User: The target is an archaeal HTH iclR-type domain-containing protein, possibly just one domain of it.

Target sequence: MSDTKIFRRMPRKLLEKVAALPDMLKEPFVALYCLESSLNRPVKAAEVAKHIGKARAYTHSLLLQLERLGLVKTSKKGKVKLFSINPERGKKE

Starting antibody Fv, with heavy (HC) and light (LC) chains each numbered sequentially: VH: QVQLQQPGAELVQPGTSVRLSCKASGYIFNTLAIHWVKQRPGQGLEWIGEILLLFDTVNYNEKFKTKATLTVDKSSSTAYMQLSSLTSEDSAVYYCTREENPLLGIQYWGQGTLVTVSA VL: DIQMTQSPASLSASVGETVTITCRASGNVYSPLAWYQQKQGKSPQLLVYNANNLADGVPSRFSGSESGTQYSLKINSLQPEDFGSYYCQHYYSLPWTFGSGTKLELK

All structures and binding effects discussed here are computed predictions, not laboratory measurements.

What happens with LC Tyr92Glu, in CDR-L3?

Reply: The modelled interface deteriorates sharply. LC Tyr92 hydrogen-bonds to target His60 and lies against Ser61 and Leu64 on the same helix, whereas the glutamate candidate has no reliable pose. This parent may depend on the ring's broad contact surface, which glutamate cannot supply.

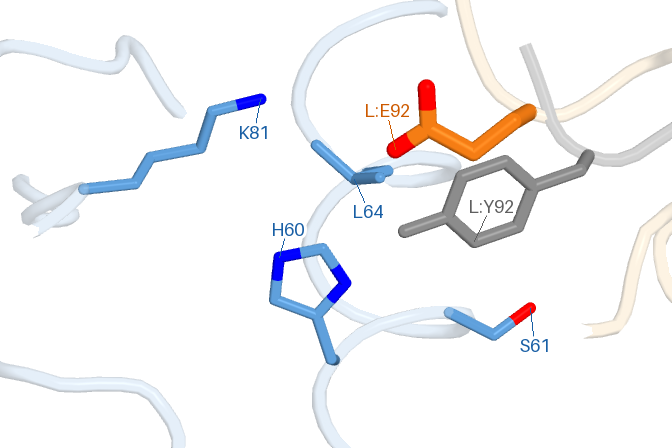
LC Tyr92Glu near target His60, Ser61 and Leu64, with the old side chain gray, the new one orange and target residues blue. Dashes in these pictures mark polar contacts in a single prediction; the text follows the consensus of the predictions, so the two can differ.

User: What if LC Tyr92Glu comes with HC Asn101Asp and LC Asn52Asp?

Reply: That scores far below the parent, with no dependable placement. HC Asn101 only grazes target Met24 and LC Asn52 makes no lasting contact, so the added acids have no evident partner. They fail to offset the loss of the tyrosine.

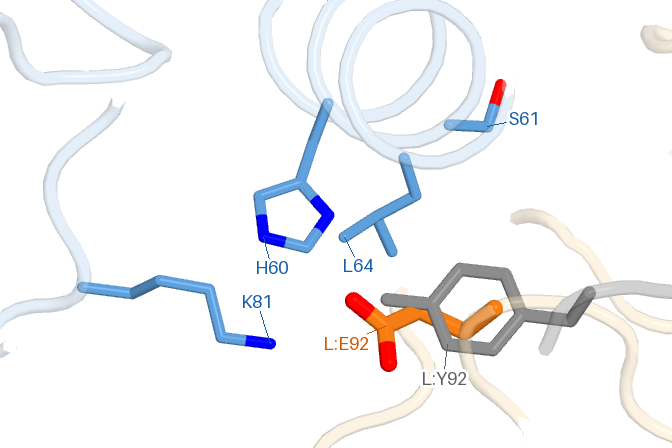
LC Tyr92Glu with target His60, Ser61, Leu64 and Lys81.

User: And HC Leu103Met, in CDR-H3?

Reply: It scores about level with the parent, which stays. Leucine rests against target Met24, and the longer, flexible methionine reaches Leu62 as well. The position accepts this hydrophobic swap, but the extra reach brings no clear gain.

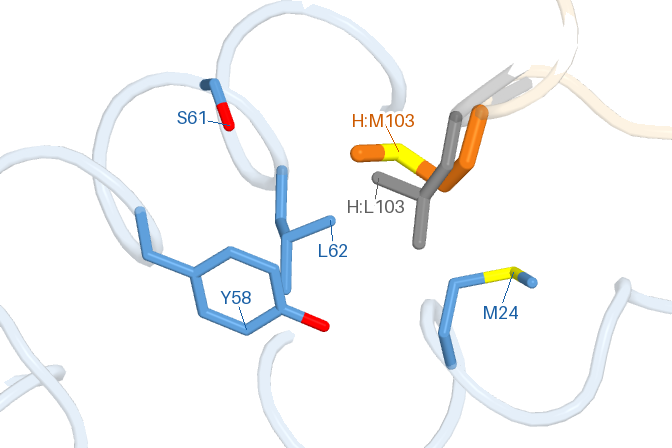
HC Leu103Met beside target Met24 and Leu62.

User: How about HC Leu52Arg, HC Asn101Tyr and LC Tyr92Val?

Reply: The modelled interaction gets much weaker, and the pose becomes uncertain. HC Leu52 sits against target Leu69, so arginine would bring charge to a nonpolar contact. Valine cannot make LC Tyr92's hydrogen bond, and HC Tyr101 adds bulk near target Met24. Any of these could be responsible.

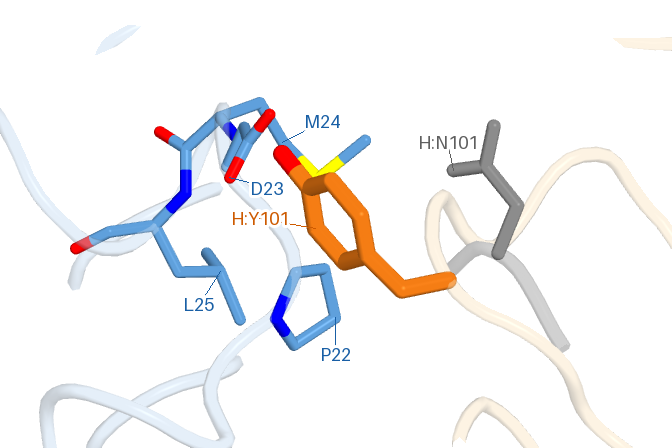
HC Asn101Tyr overlaid on the parent's pose, near target Pro22, Asp23, Met24 and Leu25.

User: What does HC Tyr-free CDR-H3 position 99 make of Glu99Ile?

Reply: This candidate scores far below the parent. HC Glu99 forms a salt bridge with target Arg68, as does HC Glu50. Isoleucine cannot pair with that charge, and no reliable pose remains, suggesting that this bridge anchors the complex.

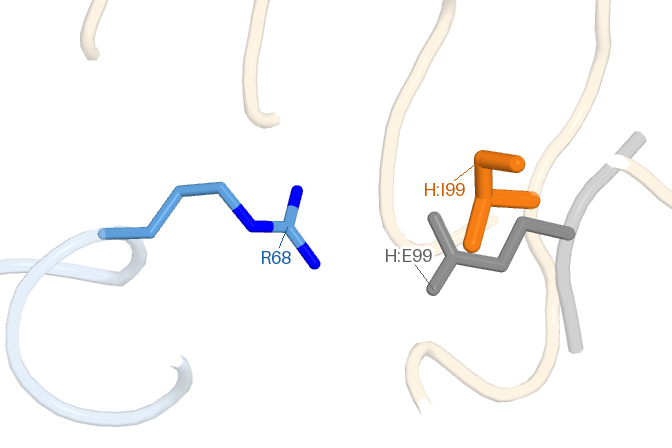
HC Glu99Ile next to target Arg68.

User: What about HC Thr57Val with LC Pro32His?

Reply: The modelled interface is essentially unchanged, so neither is kept. HC Val57 brushes target Arg68 and Leu69 as threonine does, and also Arg89. LC His32, like proline, only skims target Ser61. Meanwhile, HC Phe55 trades target Lys17 for Ala20. Both substitutions appear too peripheral to matter much here.

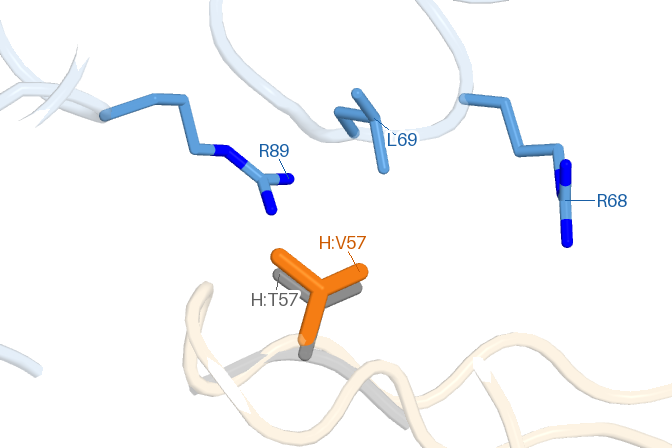
HC Thr57Val with target Arg68, Leu69 and Arg89.

User: And HC Leu32Phe, HC Leu103Met and LC Tyr92Glu together?

Reply: The modelled interface improves, and this becomes the parent. In CDR-H1, HC Phe32 keeps leucine's contact with target Leu69 and extends to Arg68. HC Met103 leaves target Met24 for Tyr58, Ser61, Leu62 and Gln65. LC Glu92 hydrogen-bonds to target His60 and Ser61 while still touching Leu64. HC Leu54 and Thr57 also settle against the target, though HC Glu50 and Pro102 lose some packing.

Alone, the methionine is neutral and the glutamate harmful. The larger ring may seat the binder in a way that suits them, but it is never tested alone, so the gain belongs to the combination.

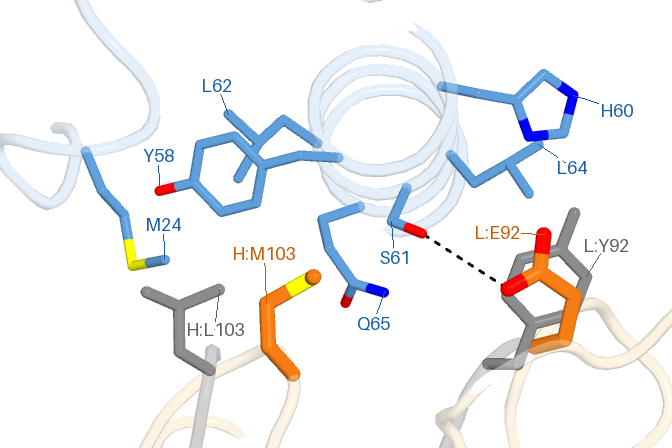
HC Leu103Met and LC Tyr92Glu among target Met24, Tyr58, His60, Ser61, Leu62, Leu64 and Gln65.

User: From there, what does HC Met103Phe do?

Reply: The modelled interaction weakens greatly, leaving no trustworthy pose. Methionine fits along the target helix between Tyr58 and Gln65. Since leucine is also tolerated in the starting design, the likely difficulty is the wide, rigid ring.

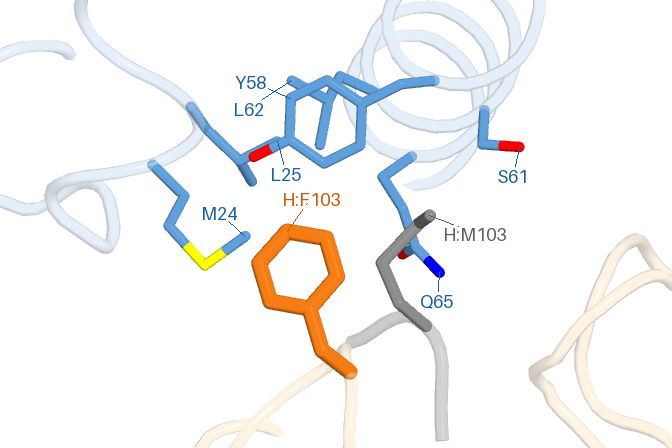
HC Met103Phe near target Met24, Tyr58, Ser61, Leu62 and Gln65.

User: And HC Ile28Phe?

Reply: It scores about the same as the parent and is not carried forward. Neither side chain makes steady contact from this CDR-H1 position, so the added surface probably has nothing to meet.

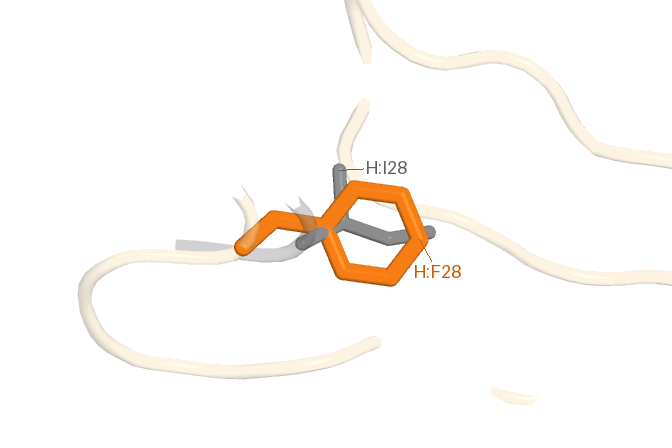
HC Ile28Phe, with no target residue close enough to draw.

User: What about HC Phe55Tyr, in CDR-H2?

Reply: The modelled interaction gets stronger, making this the new parent. The ring keeps its contacts with target Lys17, Leu21, Leu69 and Leu71. A backbone hydrogen bond involving target Arg89 gives way to one with the backbone of Lys17, presumably through the new hydroxyl. Tyrosine seems to suit a hydrophobic patch with a polar partner at its rim.

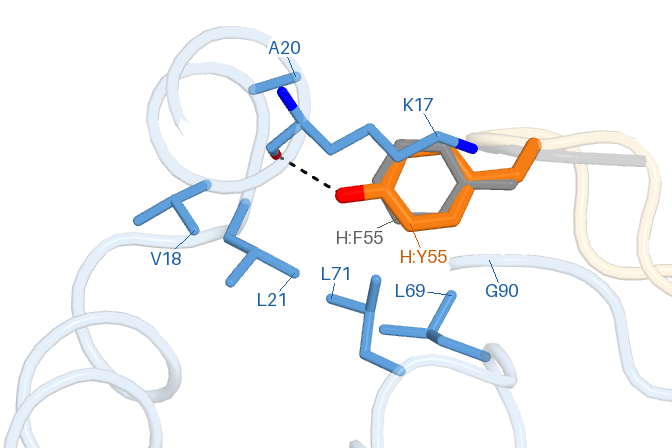
HC Phe55Tyr among target Lys17, Leu21, Leu69 and Leu71.

User: How does HC Tyr55Leu fare with LC Glu92Ile?

Reply: It scores below the parent. HC Leu55 still touches target Lys17 and Leu71 but loses Leu21, Leu69 and the hydrogen bond. LC Ile92 lies against target Ser61 and Leu64 without glutamate's hydrogen bonds. Both sites give up polar interactions, and either could account for the drop.

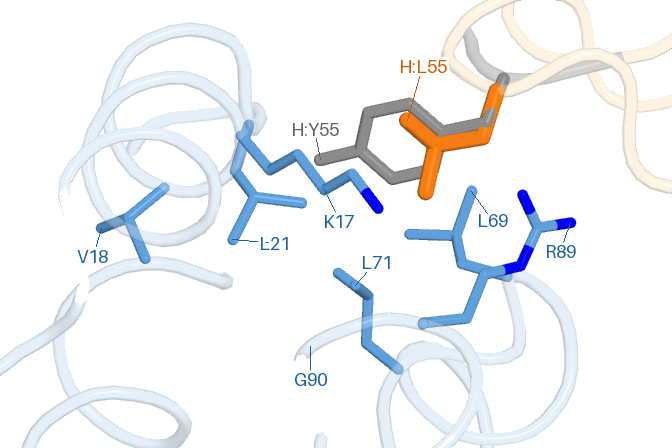
HC Tyr55Leu with target Lys17, Leu21, Leu69 and Leu71.

User: What about HC Leu54Phe, HC Thr57Met and HC Pro102Met?

Reply: The modelled interface deteriorates badly, and the binder shifts. HC Phe54 keeps target Ala20 and gains Lys17 but leaves Leu21 and Leu69. HC Met57 touches target Gly70, losing threonine's hydrogen bond to the Leu69 backbone. HC Met102 extends beyond target Pro22 to Leu25, Gln65 and Leu69, yet HC Leu52 comes off Arg68 and Leu69, and HC Met103 off Ser61. The combined bulk may push CDR-H2 out of place.

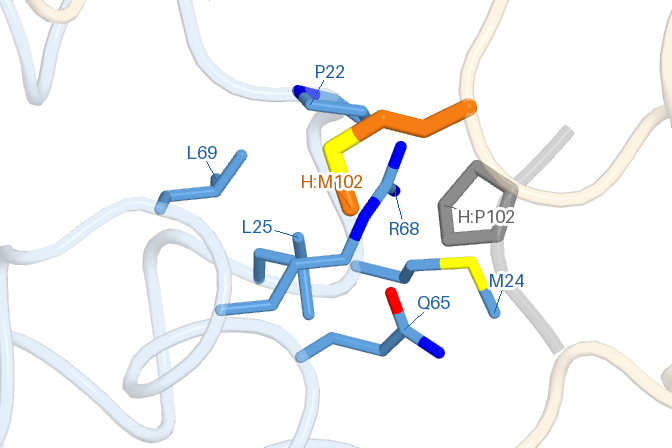
HC Pro102Met near target Pro22, Leu25, Gln65 and Leu69.

User: And HC Leu104Arg with LC Pro32His?

Reply: This scores above the parent and replaces it. HC position 104 makes no steady target contact before or after, and LC His32 only brushes target His60 and Leu64 in addition to Ser61. Elsewhere, HC Phe32 gains target Gln65, and HC Met103 gains Leu64 and Arg68 while leaving Leu62. HC Leu54 loses target Ala20, and LC Glu92 its hydrogen bond to Ser61.

The substituted residues' own contacts don't explain the gain. An indirect effect on the loops is plausible, but neither substitution is isolated.

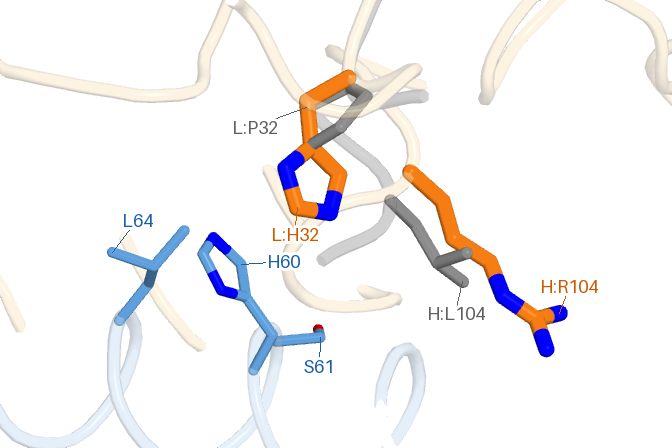
LC Pro32His and HC Leu104Arg, with the old binder overlaid on the new pose, and target His60, Ser61 and Leu64.

User: What follows from HC Phe32Tyr and HC Tyr55Ser?

Reply: The modelled interaction becomes far weaker. HC Ser55 hydrogen-bonds to the backbone of target Leu69 but loses all the ring's packing and its bond to Lys17. HC Tyr32 keeps only target Leu69, and HC Met103 slips from Leu64 and Arg68 toward Met24. Uncovering the leucine patch is a likely cost, though the hydroxyl on HC Tyr32 may contribute.

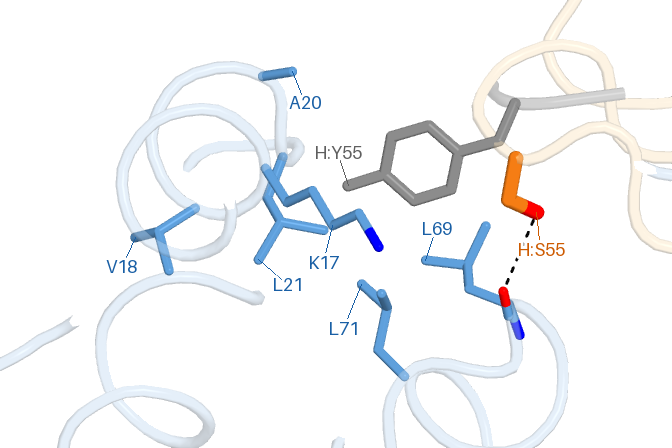
HC Tyr55Ser facing target Lys17, Leu21, Leu69 and Leu71.

User: How about HC Tyr55Leu, HC Met103Gln and LC Glu92Asp?

Reply: The candidate scores well below the parent, a large drop. HC Leu55 retains only target Leu69 and Leu71. Polar HC Gln103 merely skims target Ser61 and Gln65, where methionine presses against Leu64, Gln65 and Arg68. LC Asp92 keeps the hydrogen bond to target His60 but lacks the salt bridge that glutamate makes to Lys81 in this parent, probably because it is shorter. LC Leu94 gains contact with target Arg68, which evidently does not compensate.

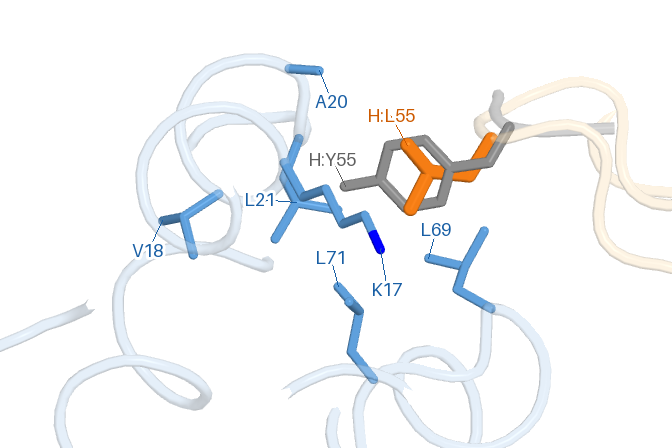
HC Tyr55Leu beside target Lys17, Ala20, Leu21, Leu69 and Leu71.

User: And HC Tyr55Lys, HC Glu99Gln and LC Tyr30Ile?

Reply: The modelled interface deteriorates severely, with no settled pose. Glutamine resembles HC Glu99 in shape but lacks the charge for target Arg68. HC Lys55 would bring a positive charge to the leucines beside target Lys17, and LC Ile30 removes the ring resting on target His60. Their separate costs are unknown.

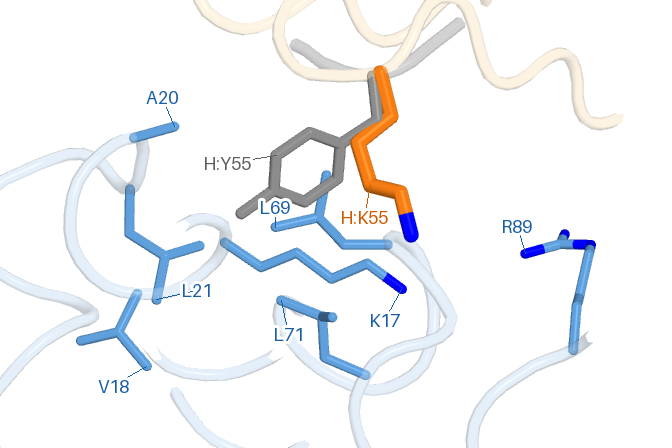
HC Tyr55Lys near target Lys17, Leu21, Leu69 and Leu71.

User: What about HC Leu52Glu with HC Glu99Asn?

Reply: It scores far below the parent and cannot be placed reliably. Asparagine removes the salt bridge to target Arg68, while glutamate replaces a leucine lying against Arg68 and Leu69. An acid at HC position 52 apparently cannot stand in for the one at 99, and may spoil the hydrophobic contact too.

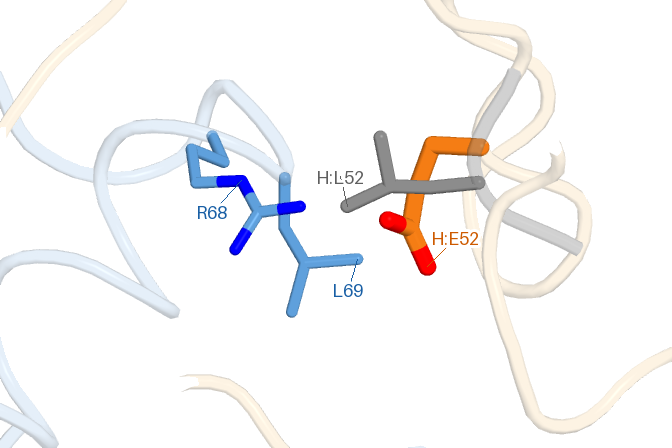
HC Leu52Glu overlaid on the parent's pose, beside target Arg68 and Leu69.

User: And HC His35Arg, HC Tyr55Phe and HC Pro102Leu?

Reply: The modelled interaction gets much weaker, and no convincing pose emerges. HC His35 lies just within reach of target Arg68, so arginine there could repel it. HC Leu102 replaces a loop-stiffening proline that rests on target Gln65. HC Phe55 lacks the hydroxyl, but earlier parents hold their pose with it, so the other substitutions are the likelier causes.

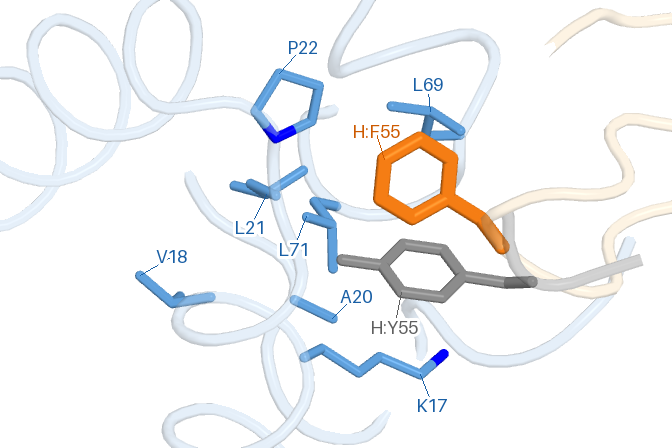
HC Tyr55Phe overlaid on the parent's pose, near target Lys17, Leu21, Leu69 and Leu71.

User: Which design comes out best, and what does this target want?

Reply: The best is the parent carrying HC Leu32Phe, Phe55Tyr, Leu103Met and Leu104Arg with LC Pro32His and Tyr92Glu. It scores far above the starting design, and its interface is predicted with confidence.

Final sequences: VH: QVQLQQPGAELVQPGTSVRLSCKASGYIFNTFAIHWVKQRPGQGLEWIGEILLLYDTVNYNEKFKTKATLTVDKSSSTAYMQLSSLTSEDSAVYYCTREENPMRGIQYWGQGTLVTVSA VL: DIQMTQSPASLSASVGETVTITCRASGNVYSHLAWYQQKQGKSPQLLVYNANNLADGVPSRFSGSESGTQYSLKINSLQPEDFGSYYCQHYESLPWTFGSGTKLELK

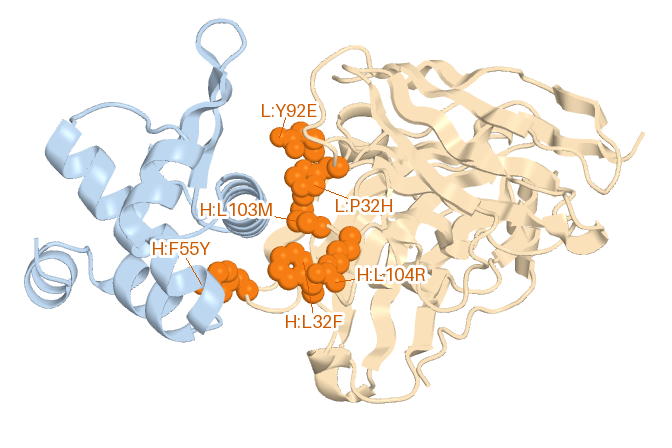
The final complex, with the target pale blue, the binder pale orange and side chains that differ from the start as orange spheres.

The predictions favor acidic partners for target Arg68, supplied by HC Glu50 and Glu99, with HC Phe32, HC Leu52 and LC Trp96 packed against it. Every candidate that replaces HC Glu99 loses its pose.

At target Leu21, Leu69 and Leu71, they favor hydrophobic cover from HC Leu52, Leu54 and especially Tyr55, which also hydrogen-bonds to the Lys17 backbone. HC Thr57 and Asn59 add hydrogen bonds to the target backbone at Leu69 and Arg68.

Along target Leu64 and Gln65, flexible, nonpolar HC Met103 fits, with HC Pro102 beside it. Target His60 takes the ring of LC Tyr30 and a hydrogen bond from LC Glu92, which also reaches Lys81, although that glutamate works only alongside the heavy-chain substitutions.

The clearest things to avoid are removing the charge at HC 99 and putting phenylalanine at HC 103. Evidence from combined substitutions also argues against small or charged residues at HC 55, charge at HC 52, arginine at HC 35, and added bulk at HC 54, 57 and 102 together.